# Interface substitutions in a nanobody against an SRPBCC family protein

The target was an SRPBCC family protein from Acidimicrobiia.

Target sequence: MSICTVEIDVAADVGRTFAYLADASNQAEWRHDVATCELTGGTSGAVGAVYRQTNRGQEVEFRITGVDDGSEISWVCAEDTTWPVRGTYRLSDLAGGGTRITMDLEMKPSGPFILLRPFVPLMVKAQRKKYAAGLQGALG

Starting nanobody, numbered sequentially along the chain: QLQLVESGGGLVQAGGSMRLSCAASGSISNDLIGWHRQAPGKQRELVAAIMPGLPTYDDSVKGRFTISRDNTKNTVYLQMNSLKVEDTAVYYCARFDVSKKKWDYWGQGTQVTVSS

Predicted complex (target, then binder):
């Protein structure tokens, strides 16, 4: 099991940053690789909310599994048992204003993808710069 | 549109060596490229993969096969040493699309036949 952590700093305060991330439909705005992301079950930003997103012609489903208001959001994408993904966004104030987003990403490529497990940190690192640009575009 | 073309396959005696090439029509310098093989009647399997600075290998080929990359030629190689009859297969190179979590660009394949 491989856990990768990335940190992204944005100008918006913690409250605004939390609200933006908790509405996971916003992923279509800040993630370069997501074309659509829509709530399909539950209440947006709440535990049990289910979203369906399109990643360049592939649809995936994920669910919000934990929310600590203003502080932490957790989710799981486990419909594809060959590449389950869990994630947690943790938010903290920056001195002088702004928010640090700490993203913990747990990915376990399995079955036909088991040989790709060592590449997970490199894949996450390669995506960080683009994800940071998108989040900073939306939140400063 | 990315195109991948394999070459270098053929007939070789067991214990011999062979080098496969996967030439890309554009830059693959930051891509995850994998060599797969498919023996008759079997499912296609990944045997080696490479991303900048990191190769991986299936246990069945570890120590015998080496994957490498030449970014100036947009080419990925598979050096196969100590070949065994069970290595007989069509070998394909492919690029992995991280967002789709699938191999989405495939070459045509090159046959490798290992005779005893």
């Amino acid at each position: 099991m491989s856990i990768c952590t990335v940190e992204i700093d944005v100008a918006a305060d913690v409250g605004r940053t939390f609200a933006y991330l908790a509405d996971a439909s916003n992923q279509a705005e800040w993630r370069h690789d997501v074309a659509t992301c829509e709530l399909t079950g539950g209440t947006s930003g709440a535990v049990g909310a289910v979203y369906r997103q399109t990643n360049r012609g592939q649809e995936v489903e994920f669910r919000i599994t934990g929310v600590d208001d203003g502080s932490e959001i957790s989710w799981v994408c486990a419909e594809d048992t060959t590449w389950p993904v869990r994630g947690t966004y943790r938010l903290s104030d920056l001195a002088g204003g702004g928010t640090r987003i700490t993203m913990d990403l747990e990915m376990k490529p399995s079955g036909p993808f088991i040989l790709l497990r060592p590449f997970v940190p490199l894949m996450v690192k390669a995506q960080r710069k683009k994800y940071a640009a998108g989040l900073q575009g939306a939140l400063g | 549109q990315l195109q991948l073309v394999e070459s270098g396959g053929g007939l070789v005696q067991a214990g011999g060596s062979m080098r496969l090439s996967c030439a890309a029509s554009g830059s693959i310098s930051n891509d995850l490229i994998g060599w797969h093989r498919q023996a008759p009647g079997k499912q296609r399997e990944l045997v080696a993969a490479i991303m900048p600075g990191l190769p991986t290998y299936d246990d069945s080929v570890k120590g015998r096969f080496t994957i490498s990359r030449d970014n100036t030629k947009n080419t990925v190689y598979l050096q196969m040493n100590s070949l065994k009859v069970e290595d007989t297969a069509v070998y394909y190179c492919a690029r992995f699309d991280v967002s789709k979590k699938k191999w989405d660009y495939w070459g045509q394949g090159t046959q490798v036949t290992v005779s005893s």

All structures and binding effects described here were predicted by computation, and none was measured experimentally.

## CDR2 and the neighboring loops

The first trial predicted that, should M51H/L54K be made, recognition of the target would deteriorate. In the parent, initially the starting nanobody, CDR2 residue M51 lay against target F119, L122 and M123, and binder L54 against target P118, F119 and L122. The histidine lost target M123, and the lysine only grazed target F119. The more polar pair probably covered this hydrophobic helix less well.

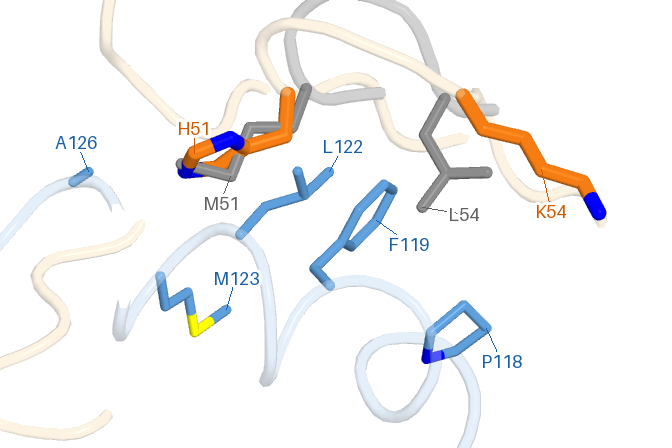
M51H/L54K beside target P118, F119, L122 and M123, with old side chains gray, new ones orange and target residues blue. Here and below, any dashes link polar atoms that lie close in one sampled model; the text counts only contacts that most of the models share.

With V98T/S99T in CDR3, the binder was expected to bind about as tightly as the parent. Binder T98, similar in shape to valine, kept the contact with target M123, while position 99 exchanged target D33 for N55. The parent was retained.

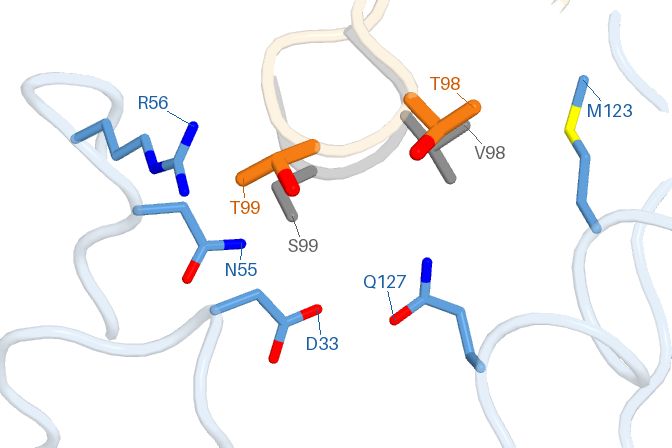
V98T/S99T with target D33, N55 and M123.

In the model, L54K/S99T rendered the binder no more or less sticky and was set aside. Binder T99 stayed on target D33. Binder K54 lost target L122 but rested on P118 and F119 and hydrogen-bonded to the P118 backbone, which may have offset the loss.

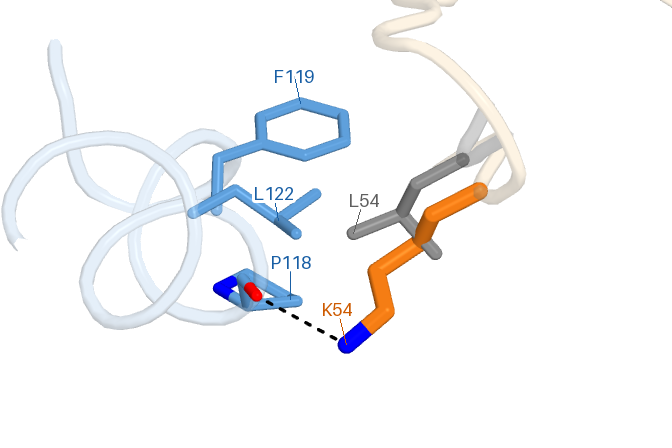
L54K with target P118, F119 and L122.

When N30D/L54K was modeled, the complex was essentially unaffected, and the parent again stood. Position 30 in CDR1 made no lasting contact as either residue, and the lysine repeated its interactions from the preceding trial. Binder position 54 thus appeared to tolerate lysine, at least alongside M51.

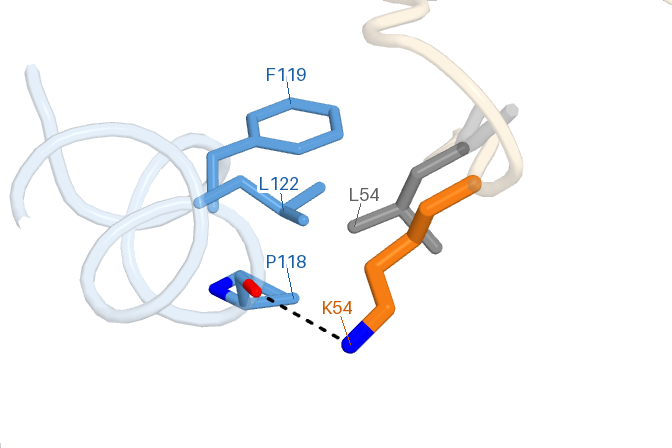
L54K near target P118, F119 and L122.

Should L32F/M51L be made, recognition was predicted to deteriorate sharply. Binder L32 had touched target L116 and F119, sharing the latter with binder M51. Both new side chains instead met target P112 and F113 as the nanobody shifted, and binder T56 lost its hydrogen bond to the target L115 backbone. Since both substitutions were hydrophobic, shape seemed to matter here as well as polarity.

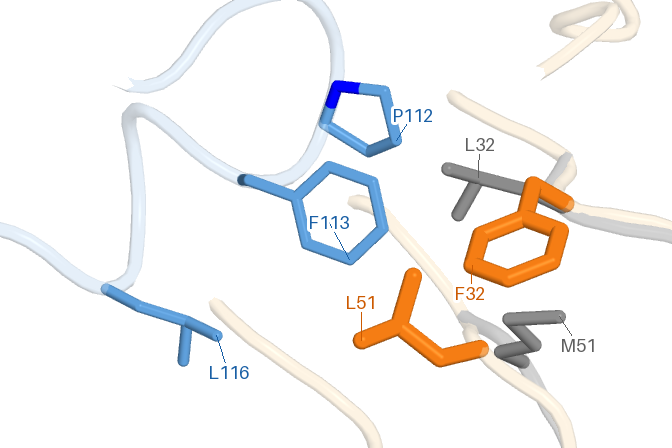
L32F/M51L with target P112, F113 and L116, the old binder overlaid on the new pose.

## CDR3 and the face against the target helix

With M51H/K100E, the binder was expected to bind more tightly, and this variant became the parent. Binder H51 kept target F119 and L122 but lost M123. Binder K100 had leaned on target R56 and made a backbone hydrogen bond to target Q58, whereas the glutamate only brushed target H32, R56 and K130. Nearby, binder V98 reached target L122, and binder S99 gained a backbone hydrogen bond to target R56.

An acidic side chain plausibly suited these basic surroundings better than lysine. Neither substitution was tested alone, however, and M51H had also belonged to an unfavorable pair.

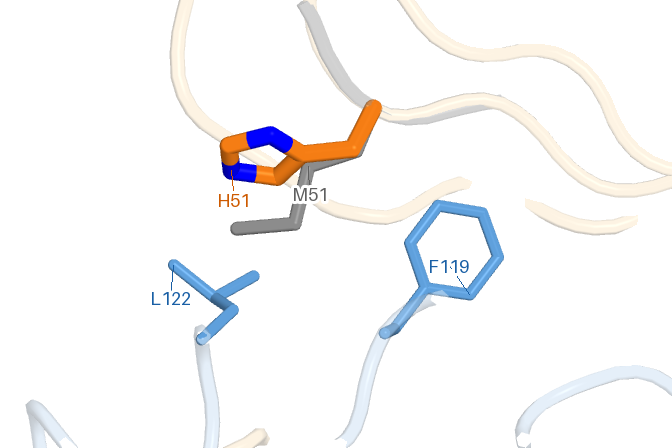
M51H with target F119 and L122, the old binder overlaid on the new pose.

In the model, Y57W/F96T rendered the binder far less sticky. Binder F96 had nestled among target W83, F113, L116 and M123, while binder Y57 scarcely reached target L115. The variant docked differently, with the tryptophan on target F119 and M123 and the threonine on target L115. Loss of the central ring, added bulk in CDR2, or both could have displaced it.

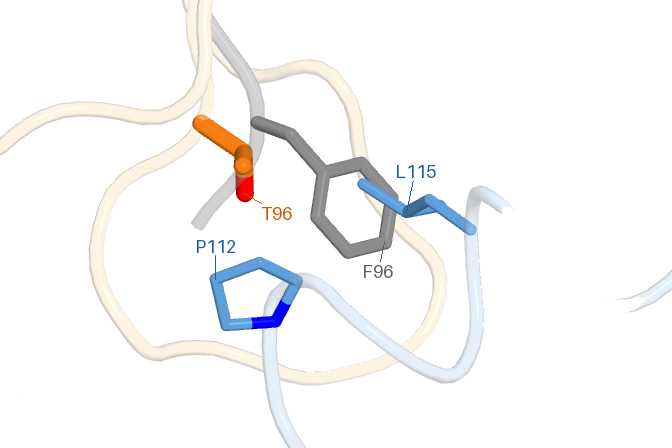
F96T with target P112 and L115, the old binder overlaid on the new pose.

When S99T/K101L was modeled, the complex was stabilized, and both substitutions were carried forward. Binder K101 had contacted target R56, W83 and M107, holding its positive charge near the arginine. Leucine lay against target R56, W83 and M123 without that repulsion. Binder T99 kept the backbone hydrogen bond to target R56, added another to Q127 and touched K130, while binder V98 gained target A126 and a backbone bond to Q127. Charge relief and a better-seated loop may both have contributed.

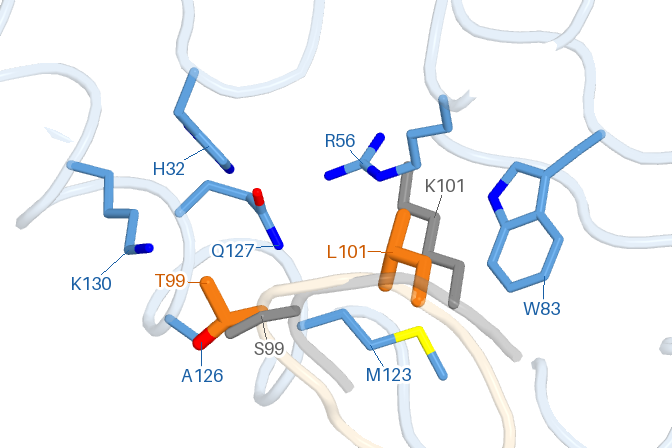
S99T/K101L with target R56, W83, M123, Q127 and K130.

Should V98Y/L101Y be made in this new parent, recognition was predicted to deteriorate greatly. Binder Y98 lost target L122, and binder E100 lost the backbone hydrogen bond it made to target R56 in the parent. Although binder Y101 additionally reached target M107 and Q127, the rings were possibly too bulky for the loop to sit well.

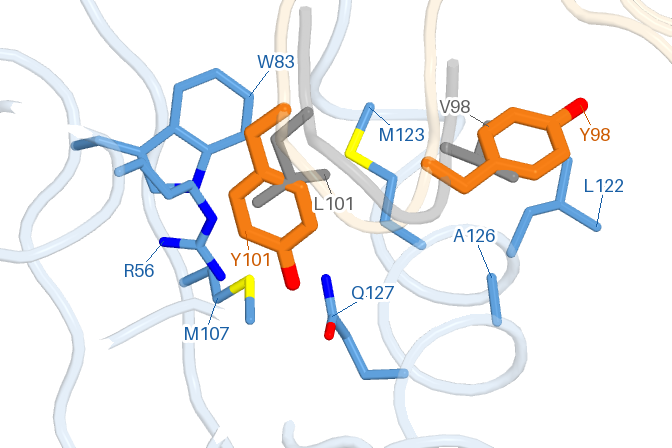
V98Y/L101Y with target R56, W83, M107, L122 and Q127.

With D58Y/F96L, the binder was expected to bind less tightly. Tyrosine in CDR2 settled onto target L115, which the aspartate had only skimmed, but binder L96 kept target L116 while losing W83 and M123. Leucine seemed too small to span the surface that phenylalanine had covered.

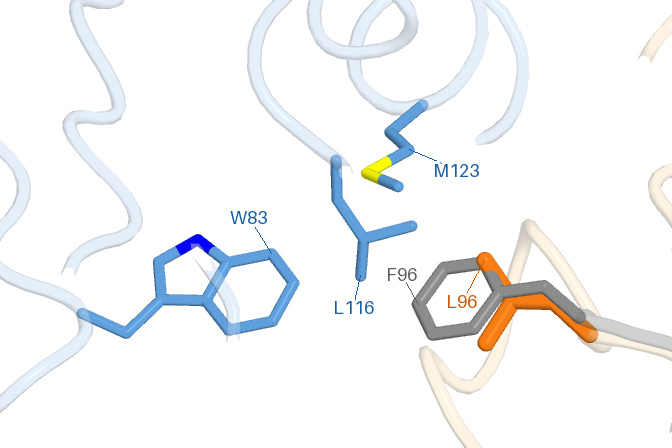
F96L with target W83, L116 and M123.

In the model, L32I/D58G left the binder about as sticky as the parent and was not adopted. Isoleucine preserved the contact with target F119, and glycine, like aspartate, hardly engaged target L115. The acidic side chain at binder position 58 appeared dispensable.

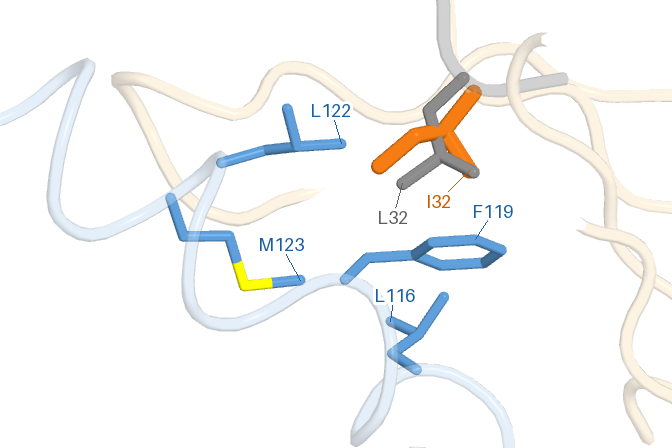
L32I with target L116, F119, L122 and M123.

## The CDR3 tip and the hydrophobic contacts

When T99S/E100K was modeled, the complex was destabilized. With these starting residues restored, binder S99 kept its backbone bond to target Q127 but lost K130, and neither position still hydrogen-bonded to target R56. The threonine methyl group may have helped seat the loop, and lysine returned a positive charge to a basic region, but the two effects were not separated.

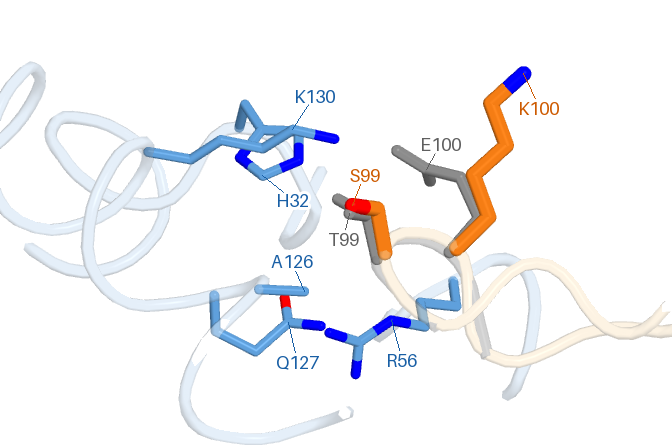
T99S/E100K with target R56, Q127 and K130.

Should H51V/L101D be made, recognition was predicted to deteriorate severely. Binder V51 held target F119 but no longer reached L122. Binder D101 retained only target W83, losing R56 and M123, and binder V98 lost its backbone bond to target Q127. No salt bridge formed with the arginine, suggesting that the site favored a nonpolar side chain over either charge.

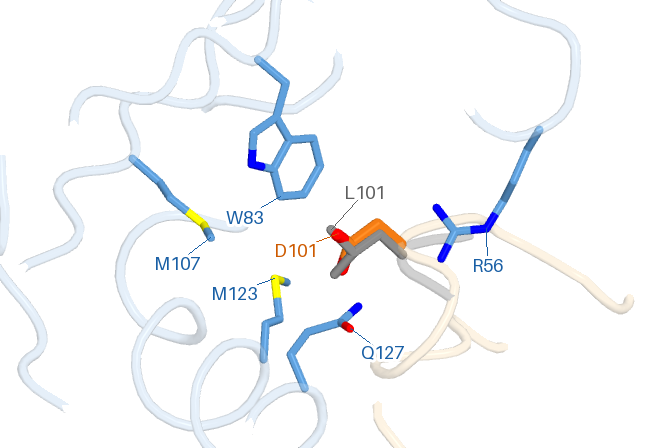
L101D with target R56, W83, M123 and Q127.

With F96M/T99D, the binder was expected to bind far less tightly. Binder D99 preserved the backbone bonds and formed a salt bridge with target K130, but binder M96 kept only target M123, leaving W83 and L116. The new ion pair apparently could not compensate. Every variant lacking binder F96 fared worse, although each carried a second substitution.

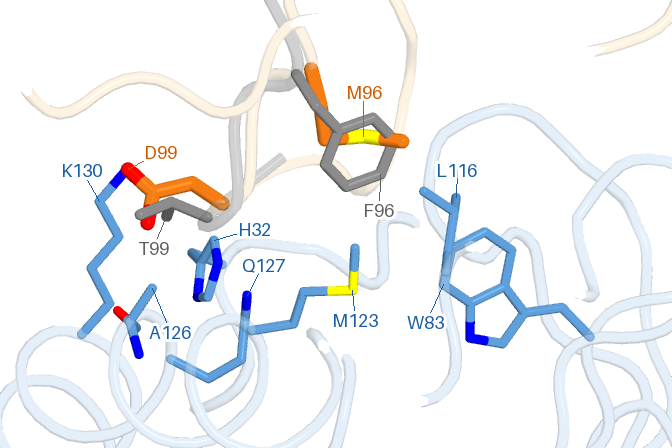
F96M/T99D with target W83, L116, M123 and K130.

In the model, T56F/W103G rendered the binder far less sticky. In the parent, binder T56 hydrogen-bonded to the target L115 backbone and lay against P118 and F119, while binder W103 covered target L116. The variant could not be placed reliably, so no new contacts explained the result. Removing the hydroxyl or the large indole ring could each have been costly.

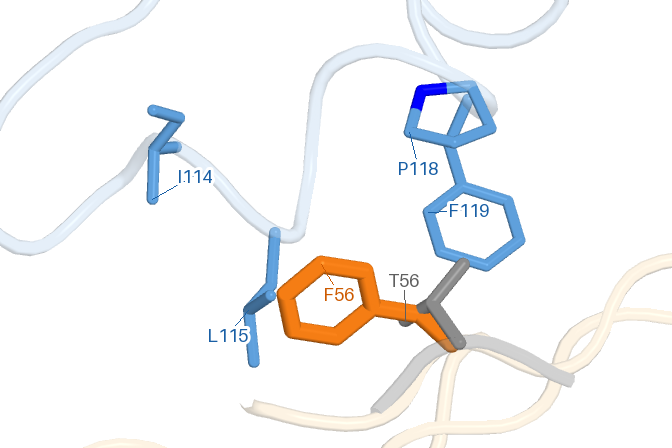
T56F with target L115, P118 and F119, the variant overlaid on the parent's pose.

## The interface as a whole

The best design carried M51H/S99T/K100E/K101L. It was predicted to bind far better than the starting nanobody, through a confidently modeled interface.

Final sequence: QLQLVESGGGLVQAGGSMRLSCAASGSISNDLIGWHRQAPGKQRELVAAIHPGLPTYDDSVKGRFTISRDNTKNTVYLQMNSLKVEDTAVYYCARFDVTELKWDYWGQGTQVTVSS

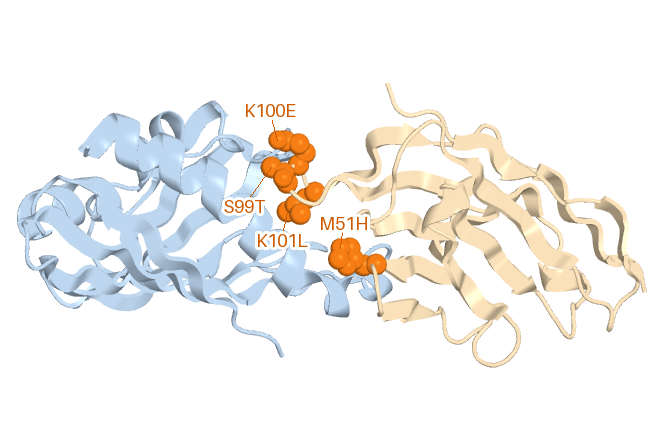
The whole final complex, with the target pale blue, the binder pale orange and side chains differing from the start as orange spheres.

The predictions favored close-fitting, largely nonpolar cover for the target helix from L115 to M123. Binder L32, A49, H51 and L54 surrounded target F119, binder L46 and W103 met target L116, and binder T56 supplied a hydrogen bond to the target backbone. In CDR3, the preferred combination was an aromatic F96 bridging to target W83, compact V98 and T99 making backbone bonds to target Q127, an acidic E100 near target R56, and an aliphatic L101 against target W83 and M123.

Binder positions 30 and 58 appeared permissive, and isoleucine at 32 was tolerated. With the caveat that all substitutions were tested in pairs, the predictions argued against replacing binder F96, placing large rings at 32, 56, 98 or 101, or removing the W103 side chain. They also disfavored a positive charge at binder position 100 and either charge at 101.